Student: The target is an XRE family transcriptional regulator from Ammonifex degensii: MKLTRLKLLRLRRGLTCAEVARKLGYQRTYLSAIENGSVRAGEALRKTLAHFFACGEHELFDESGYARPE

The starting nanobody, numbered sequentially along its chain, is: QVQLVESGGGPVEAGGSLRLSCAASGRLFSNFYMAWFRQAPGKEREFLSVLVWSSGTTSIADSVKGRFTMSRDPAKITVYLQMNGLKPEDTAVYYCAAVQEDDSDDDSDEGDTRDWGQGTQVTVSS

This is the structural model for those sequences.
């Protein structure tokens, strides 16, 4: 398991993965896999997370839709 | 639930150093992170650093990079924040946090936890 930019942003706010998933309407296990870089994030989720964390999609995800390492 | 006990705060002269400790006890999952935050009077809580317990990997906030480092003692389930070159602007209550993530496949959020210590005061005089 490695620390991704997405996971770091969540941890910087002191939030659990479950809290973010609940706020955004996603399954916790799906968001966890996205944060760990194990699963590609679709366009809708990438935009949603970028807005939630107030940053650019390319700061969080590579061109293939995987979470960037920190 | 994880119990966290911070120690090592106190008064210090500008330019000085302090080492904060945070000992964790209680139920610990495999996905376990320890973090340091601080809160100065009249300001919002500021993230300082996080440590991934399984690997010891750390990430330090840019605002303190080069002056603060985070480390651990696995035998004591304890993390440290080494603070060098302290400035009056570093005066704050320093908090340790533990974030745990259940690695089961279910979507229950009852396994994810976030716990805070009581805080330790650091006061840097000029």
């Amino acid at each position: 398991m490695k620390l991704t930019r997405l996971k770091l942003l969540r941890l910087r706010r002191g939030l659990t993965c479950a809290e973010v998933a609940r706020k955004l309407g996603y399954q916790r296990t799906y968001l966890s896999a996205i944060e760990n870089g194990s699963v590609r994030a679709g366009e809708a989720l990438r935009k949603t997370l970028a807005h939630f964390f107030a940053c650019g999609e390319h700061e969080l995800f590579d061109e293939s839709g995987y979470a960037r390492p920190e | 639930q994880v119990q966290l006990v911070e120690s090592g705060g106190g008064p210090v002269e500008a330019g000085g150093s302090l080492r904060l400790s945070c000992a964790a006890s209680g139920r610990l999952f495999s996905n376990f992170y320890m973090a340091w935050f601080r809160q100065a009077p009249g300001k919002e809580r500021e993230f300082l650093s996080v440590l991934v317990w399984s690997s010891g990997t750390t990430s330090i906030a840019d605002s303190v990079k080069g002056r603060f480092t985070m480390s651990r003692d696995p035998a004591k389930i304890t993390v440290y924040l080494q603070m060098n070159g302290l400035k009056p602007e570093d005066t704050a209550v320093y908090y340790c946090a533990a974030v745990q993530e259940d690695d089961s496949d279910d979507d229950s959020d009852e396994g994810d936890t976030r716990d805070w210590g009581q805080g330790t005061q650091v006061t840097v005089s000029s």

Tutor: All the structures and binding outcomes here are computational predictions, and none has been measured.

Student: What does S104Y do in CDR3?

Tutor: The variant is predicted to bind about as well as the starting design, which remains the parent. Ser104 makes a backbone hydrogen bond to the target's Arg28, whereas tyrosine only grazes that residue. The ring finds no real surface to rest against, and the lost bond appears dispensable.

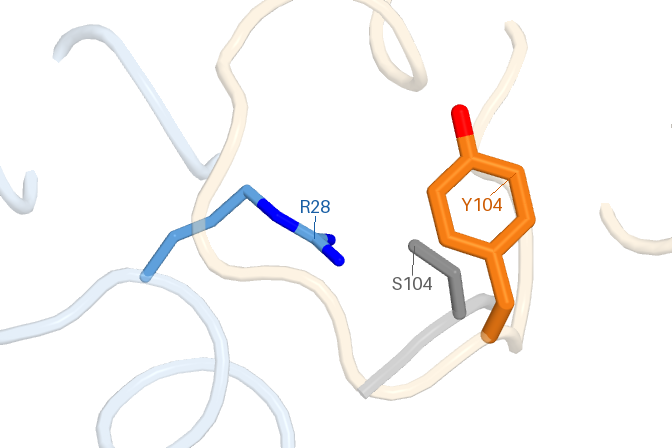
S104Y beside the target's Arg28, with the old side chain gray, the new one orange and target residues blue. These views use one predicted model apiece and draw its polar contacts as dashes; the description keeps to bonds found in a majority of the models.

Student: And D105Y, next door?

Tutor: Predicted binding is essentially unchanged, so the parent stays. Asp105 brushes the target's Thr29, and tyrosine brushes Arg28 and Thr29. Elsewhere, the binder's Val99 gains contact with the target's Thr16, while Asn31 loses the target's Met1 and Ser108 its backbone bond to Arg28. These shifts bring no net benefit.

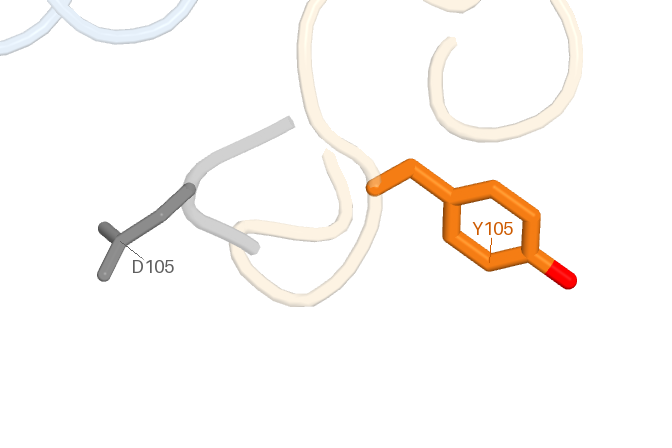
D105Y, with the old binder laid onto the new pose and no target residue near enough to draw.

Student: What about E101H, also in CDR3?

Tutor: This variant is predicted to bind worse and is set aside. Glu101 forms salt bridges with the target's Lys7 and Arg10, though it also lies near the like-charged Glu35. Histidine simply rests against the target's Cys17. Losing the attraction to the basic residues probably costs more than escaping that repulsion saves.

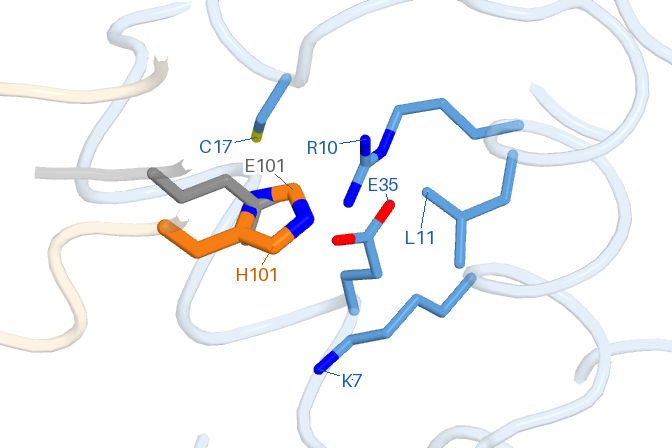
E101H with the target's Lys7, Arg10, Leu11, Cys17 and Glu35.

Student: How does S59H fare in CDR2?

Tutor: It is predicted to bind better and becomes the parent. Serine and histidine both touch the target's Leu8 and hydrogen-bond to its Glu70, so the contact partners alone don't explain the gain. One possibility is that the ring covers more of the leucine while still offering a donor to the glutamate.

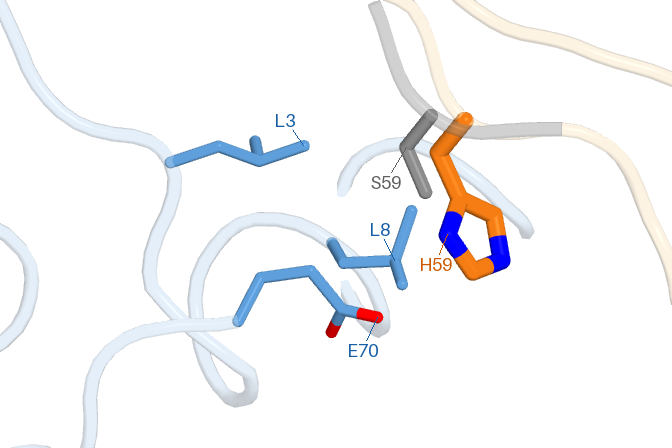
S59H with the target's Leu3, Leu8 and Glu70.

Student: With His59 in place, what comes of E110G?

Tutor: Predicted binding stays level, and the change is not kept. Neither glutamate nor glycine at this CDR3 position has a lasting contact with the target, which may be why the charge can go without consequence.

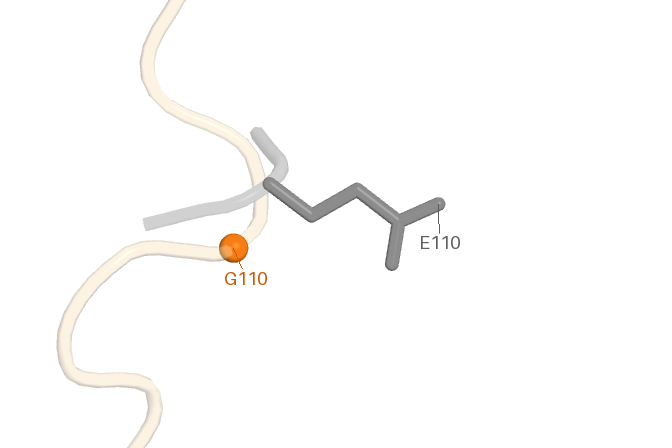
E110G, with no target residue close enough to be shown.

Student: What happens with D112T, further along that loop?

Tutor: The variant is predicted to bind worse, so Asp112 stays. The aspartate lies against the target's Thr16 and Ala18, hydrogen-bonds to the Ala18 backbone and forms a salt bridge with Arg28. Threonine keeps the surface contact but neither polar interaction. The binder's Asp107 gains a bond to the Arg28 backbone, apparently too little to make up for a threonine that sits there without bonding.

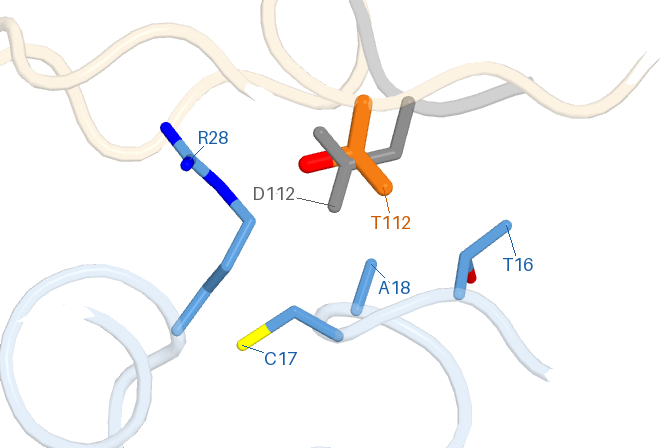
D112T with the target's Thr16, Cys17, Ala18 and Arg28.

Student: How about S55T in CDR2?

Tutor: It makes no appreciable difference to predicted binding, and the parent is retained. Serine and threonine each just skim the target's Met1, so the added methyl group seems to have little to engage.

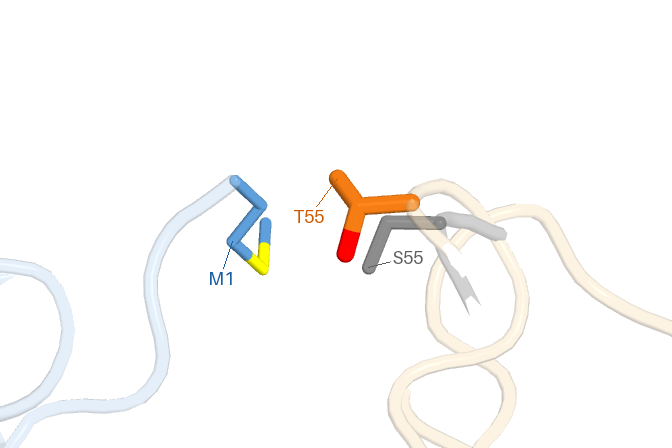
S55T near the target's Met1.

Student: Back in CDR3, what does D109G do?

Tutor: The prediction is for much the same binding, so Asp109 remains. It touches the target's Ala18 and forms a salt bridge with Arg22, while glycine has only faint contact with Ala18 and Arg28. That bridge seems to be worth little, as is common for charge pairs exposed to water.

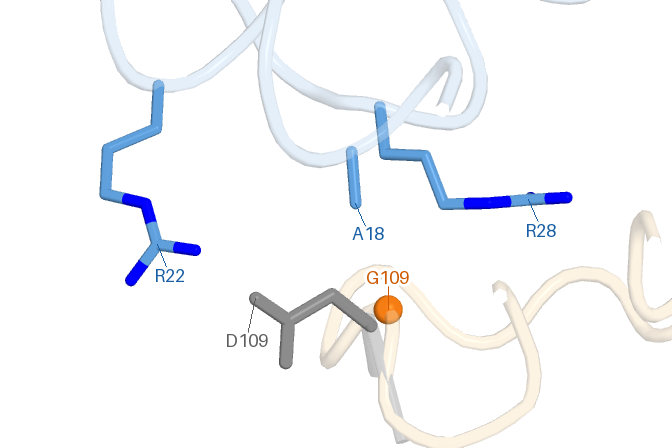
D109G with the target's Ala18, Arg22 and Arg28.

Student: And D107L, in the same acidic stretch?

Tutor: This one is predicted to bind worse and is dropped. Asp107 sits against the target's Gln27 and Thr29 and hydrogen-bonds to Thr29. Leucine cannot make that bond and hardly reaches Thr29, and the binder's Glu101 also loses its salt bridge to the target's Lys7. The aspartate plausibly helps hold the loop against this polar patch.

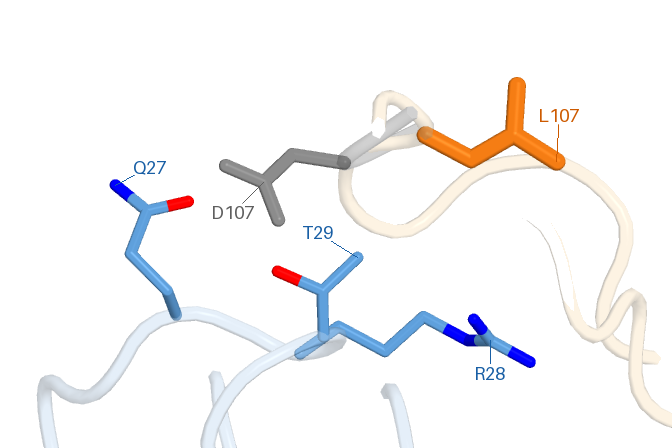
D107L with the target's Gln27, Arg28 and Thr29.

Student: What is the effect of V50I in CDR2?

Tutor: It is predicted to bind worse, leaving the parent as it is. Val50 lightly touches the target's Leu3, Leu8 and Leu11. Isoleucine presses more firmly on Leu11, and the binder's Asp107 gains a bond to the target's Arg28 backbone. These contacts don't account for the decline, though the longer side chain may crowd the site.

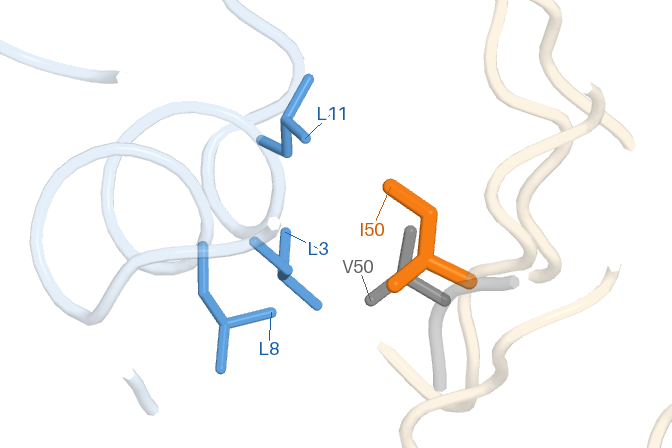
V50I with the target's Leu3, Leu8 and Leu11.

Student: What does E101Y give in CDR3?

Tutor: The variant is predicted to bind worse, and Glu101 is kept. Tyrosine rests against the target's Ser32 and hydrogen-bonds to Ser32 and Asn36, but gives up the salt bridges to Lys7 and Arg10. Taken with histidine, this suggests that the site wants a negative charge, for which neutral hydrogen bonds are a poor substitute.

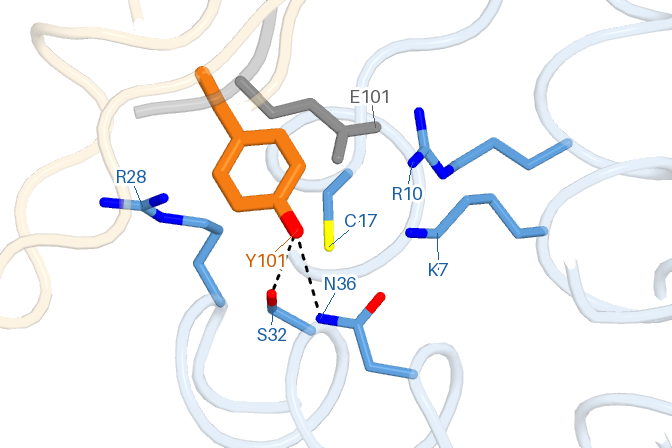
E101Y with the target's Lys7, Arg10, Cys17, Arg28, Ser32 and Asn36.

Student: How does V52I turn out in CDR2?

Tutor: It is predicted to bind worse and is not carried forward. Val52 lies against the target's Leu3, and isoleucine reaches Met1 as well. The contacts give no clear reason for the loss. As at position 50, an extra carbon may disturb a fit that already suits valine.

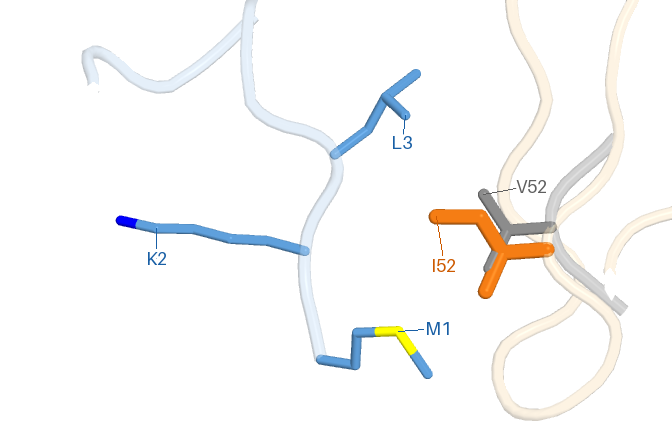
V52I with the target's Met1, Lys2 and Leu3.

Student: What about D112S in CDR3?

Tutor: This variant is predicted to bind better and is the new parent. Serine gives up aspartate's salt bridge to the target's Arg28 and its contact with Thr16, but hydrogen-bonds to the backbone of Cys17 as well as Ala18, and nestles against Ala18 and Arg28.

The binder's Glu101 shifts too. It leaves the target's Lys7 and the repulsive Glu35, pairs with Arg28, and settles against Cys17, bonding to its backbone. Threonine also removes the charge at 112 but makes no backbone bond, so the gain probably comes from serine's small, unbranched shape and the rearrangement it allows.

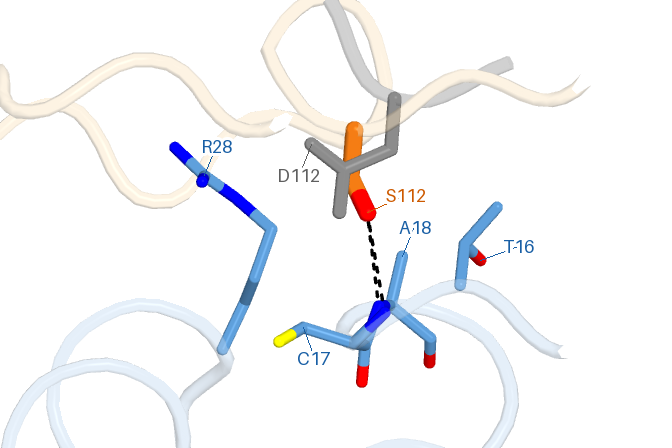
D112S with the target's Thr16, Cys17, Ala18 and Arg28.

Student: Now that the parent has His59 and Ser112, what does Y33L do in CDR1?

Tutor: It is predicted to bind worse, so Tyr33 stays. Tyrosine lies along the target's Lys7 and Leu11 and hydrogen-bonds to Lys7. Leucine touches Met1 and Leu11 but loses Lys7, despite which the binder's His59 gains some surface contact with the target's Glu70. The site seems to favor tyrosine's combination of a broad ring and a polar tip.

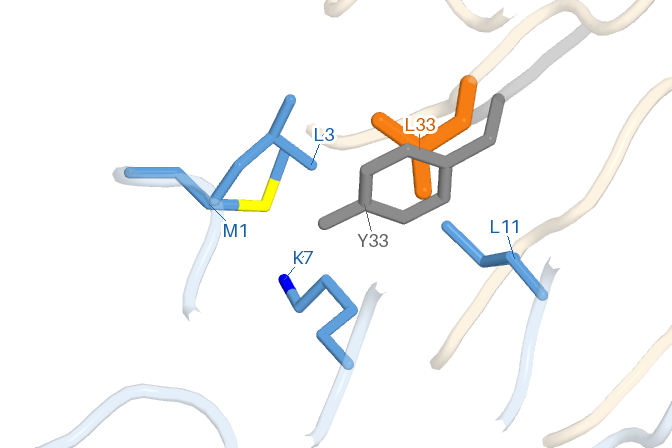
Y33L with the target's Met1, Leu3, Lys7 and Leu11.

Student: And V99F, near the start of CDR3?

Tutor: The variant is predicted to bind better and takes over as parent. Valine touches only the target's Leu11, while phenylalanine spreads across Leu11, Gly14 and Leu15. The binder's Arg114 also gains contact with the target's Thr16. Glycine has no side chain, which likely leaves room for a flat ring to cover this nonpolar patch.

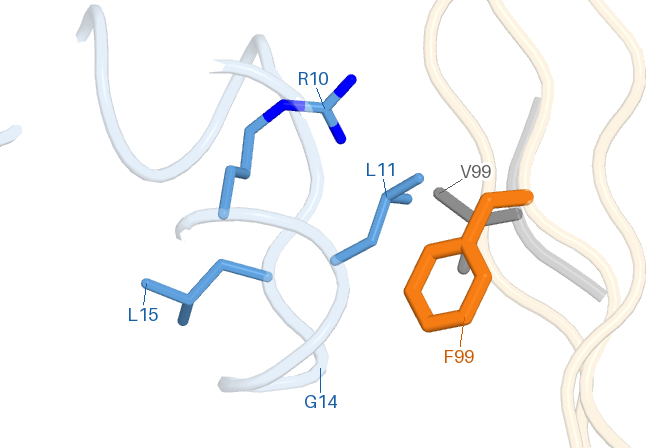
V99F with the target's Arg10, Leu11, Gly14 and Leu15.

Student: With Phe99 added, what comes of D105R?

Tutor: Predicted binding is about the same, and the change is left out. In this parent Asp105 forms a salt bridge with the target's Arg28, whereas arginine only grazes Arg28 and Thr29. Since tyrosine and a full charge reversal are both tolerated, this CDR3 position appears to contribute little.

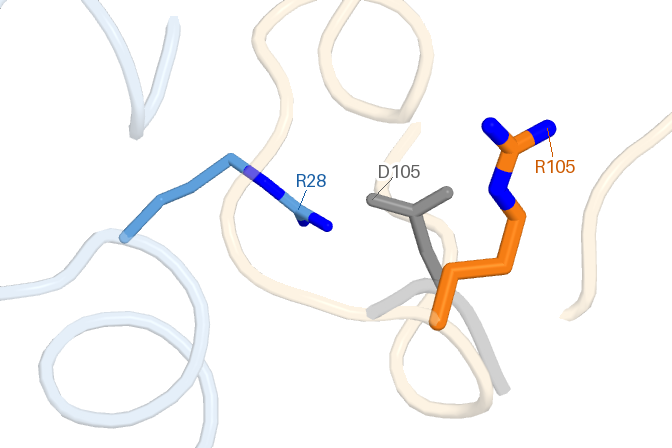
D105R beside the target's Arg28.

Student: How does G111S fare in the same loop?

Tutor: It is predicted to bind on a par with the parent, which stands. Gly111 makes a backbone hydrogen bond to the target's Arg28. Serine keeps only a slight touch, and the binder's Ser108 loses its backbone bond to Arg28 too. Other loop residues may hold that arginine well enough.

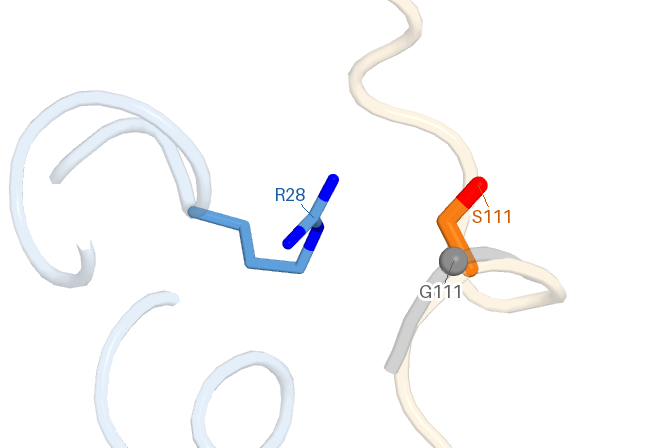
G111S beside the target's Arg28.

Student: What about S108G?

Tutor: Predicted binding holds steady, so the parent is unchanged. Glycine preserves serine's backbone hydrogen bond to the target's Arg28, an interaction that needs no side chain. The binder's Glu101 loses its salt bridge to the target's Arg10 with no evident penalty, perhaps because it still has Arg28 as a partner.

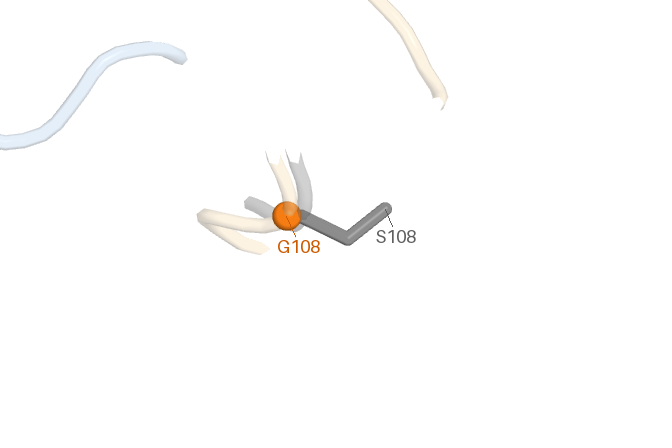
S108G, with no target residue within drawing distance.

Student: Which design comes out best overall?

Tutor: The one carrying S59H, D112S and V99F. It is predicted to bind far better than the starting design, and its interface is modelled with confidence.

Its sequence is: QVQLVESGGGPVEAGGSLRLSCAASGRLFSNFYMAWFRQAPGKEREFLSVLVWSSGTTHIADSVKGRFTMSRDPAKITVYLQMNGLKPEDTAVYYCAAFQEDDSDDDSDEGSTRDWGQGTQVTVSS

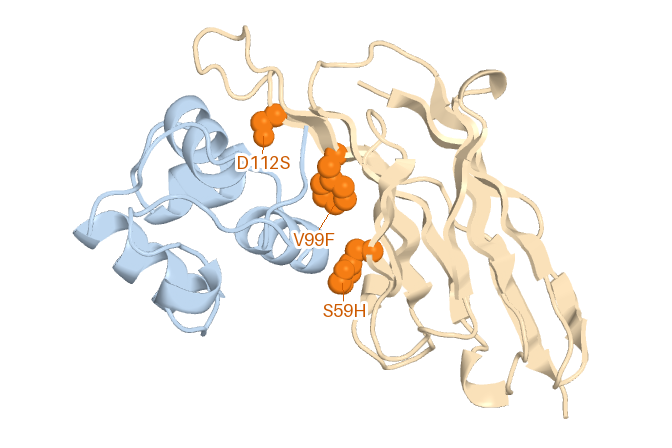
The whole final complex, with the target pale blue, the binder pale orange and the side chains that differ from the start as orange spheres.

Student: So what does this target want from a binder?

Tutor: The predictions favor ring-shaped side chains along the target's Lys7 to Leu15 stretch. The binder's Phe99 covers Leu11, Gly14 and Leu15, Tyr33 engages Lys7 and Leu11, and His59 touches Leu8 while bonding to Glu70. The framework's Phe37 and Phe47 lie against the target's Arg12, though no variant probes them.

In CDR3, the predictions favor well-placed polar groups: an acid at 101 facing the target's Arg10 and Arg28, an aspartate at 107 bonding to Thr29, and a small serine at 112 meeting the backbone of Cys17 and Ala18. The binder's positions 55, 104, 105 and 108 to 111 tolerate the changes tried, even where a salt bridge or backbone bond disappears.

The predictions disfavor replacing Glu101 with an uncharged ring, putting leucine at 33 or 107, using threonine at 112, and enlarging Val50 or Val52 to isoleucine. Added bulk is expected to help only where the target has both room and a matching surface for it.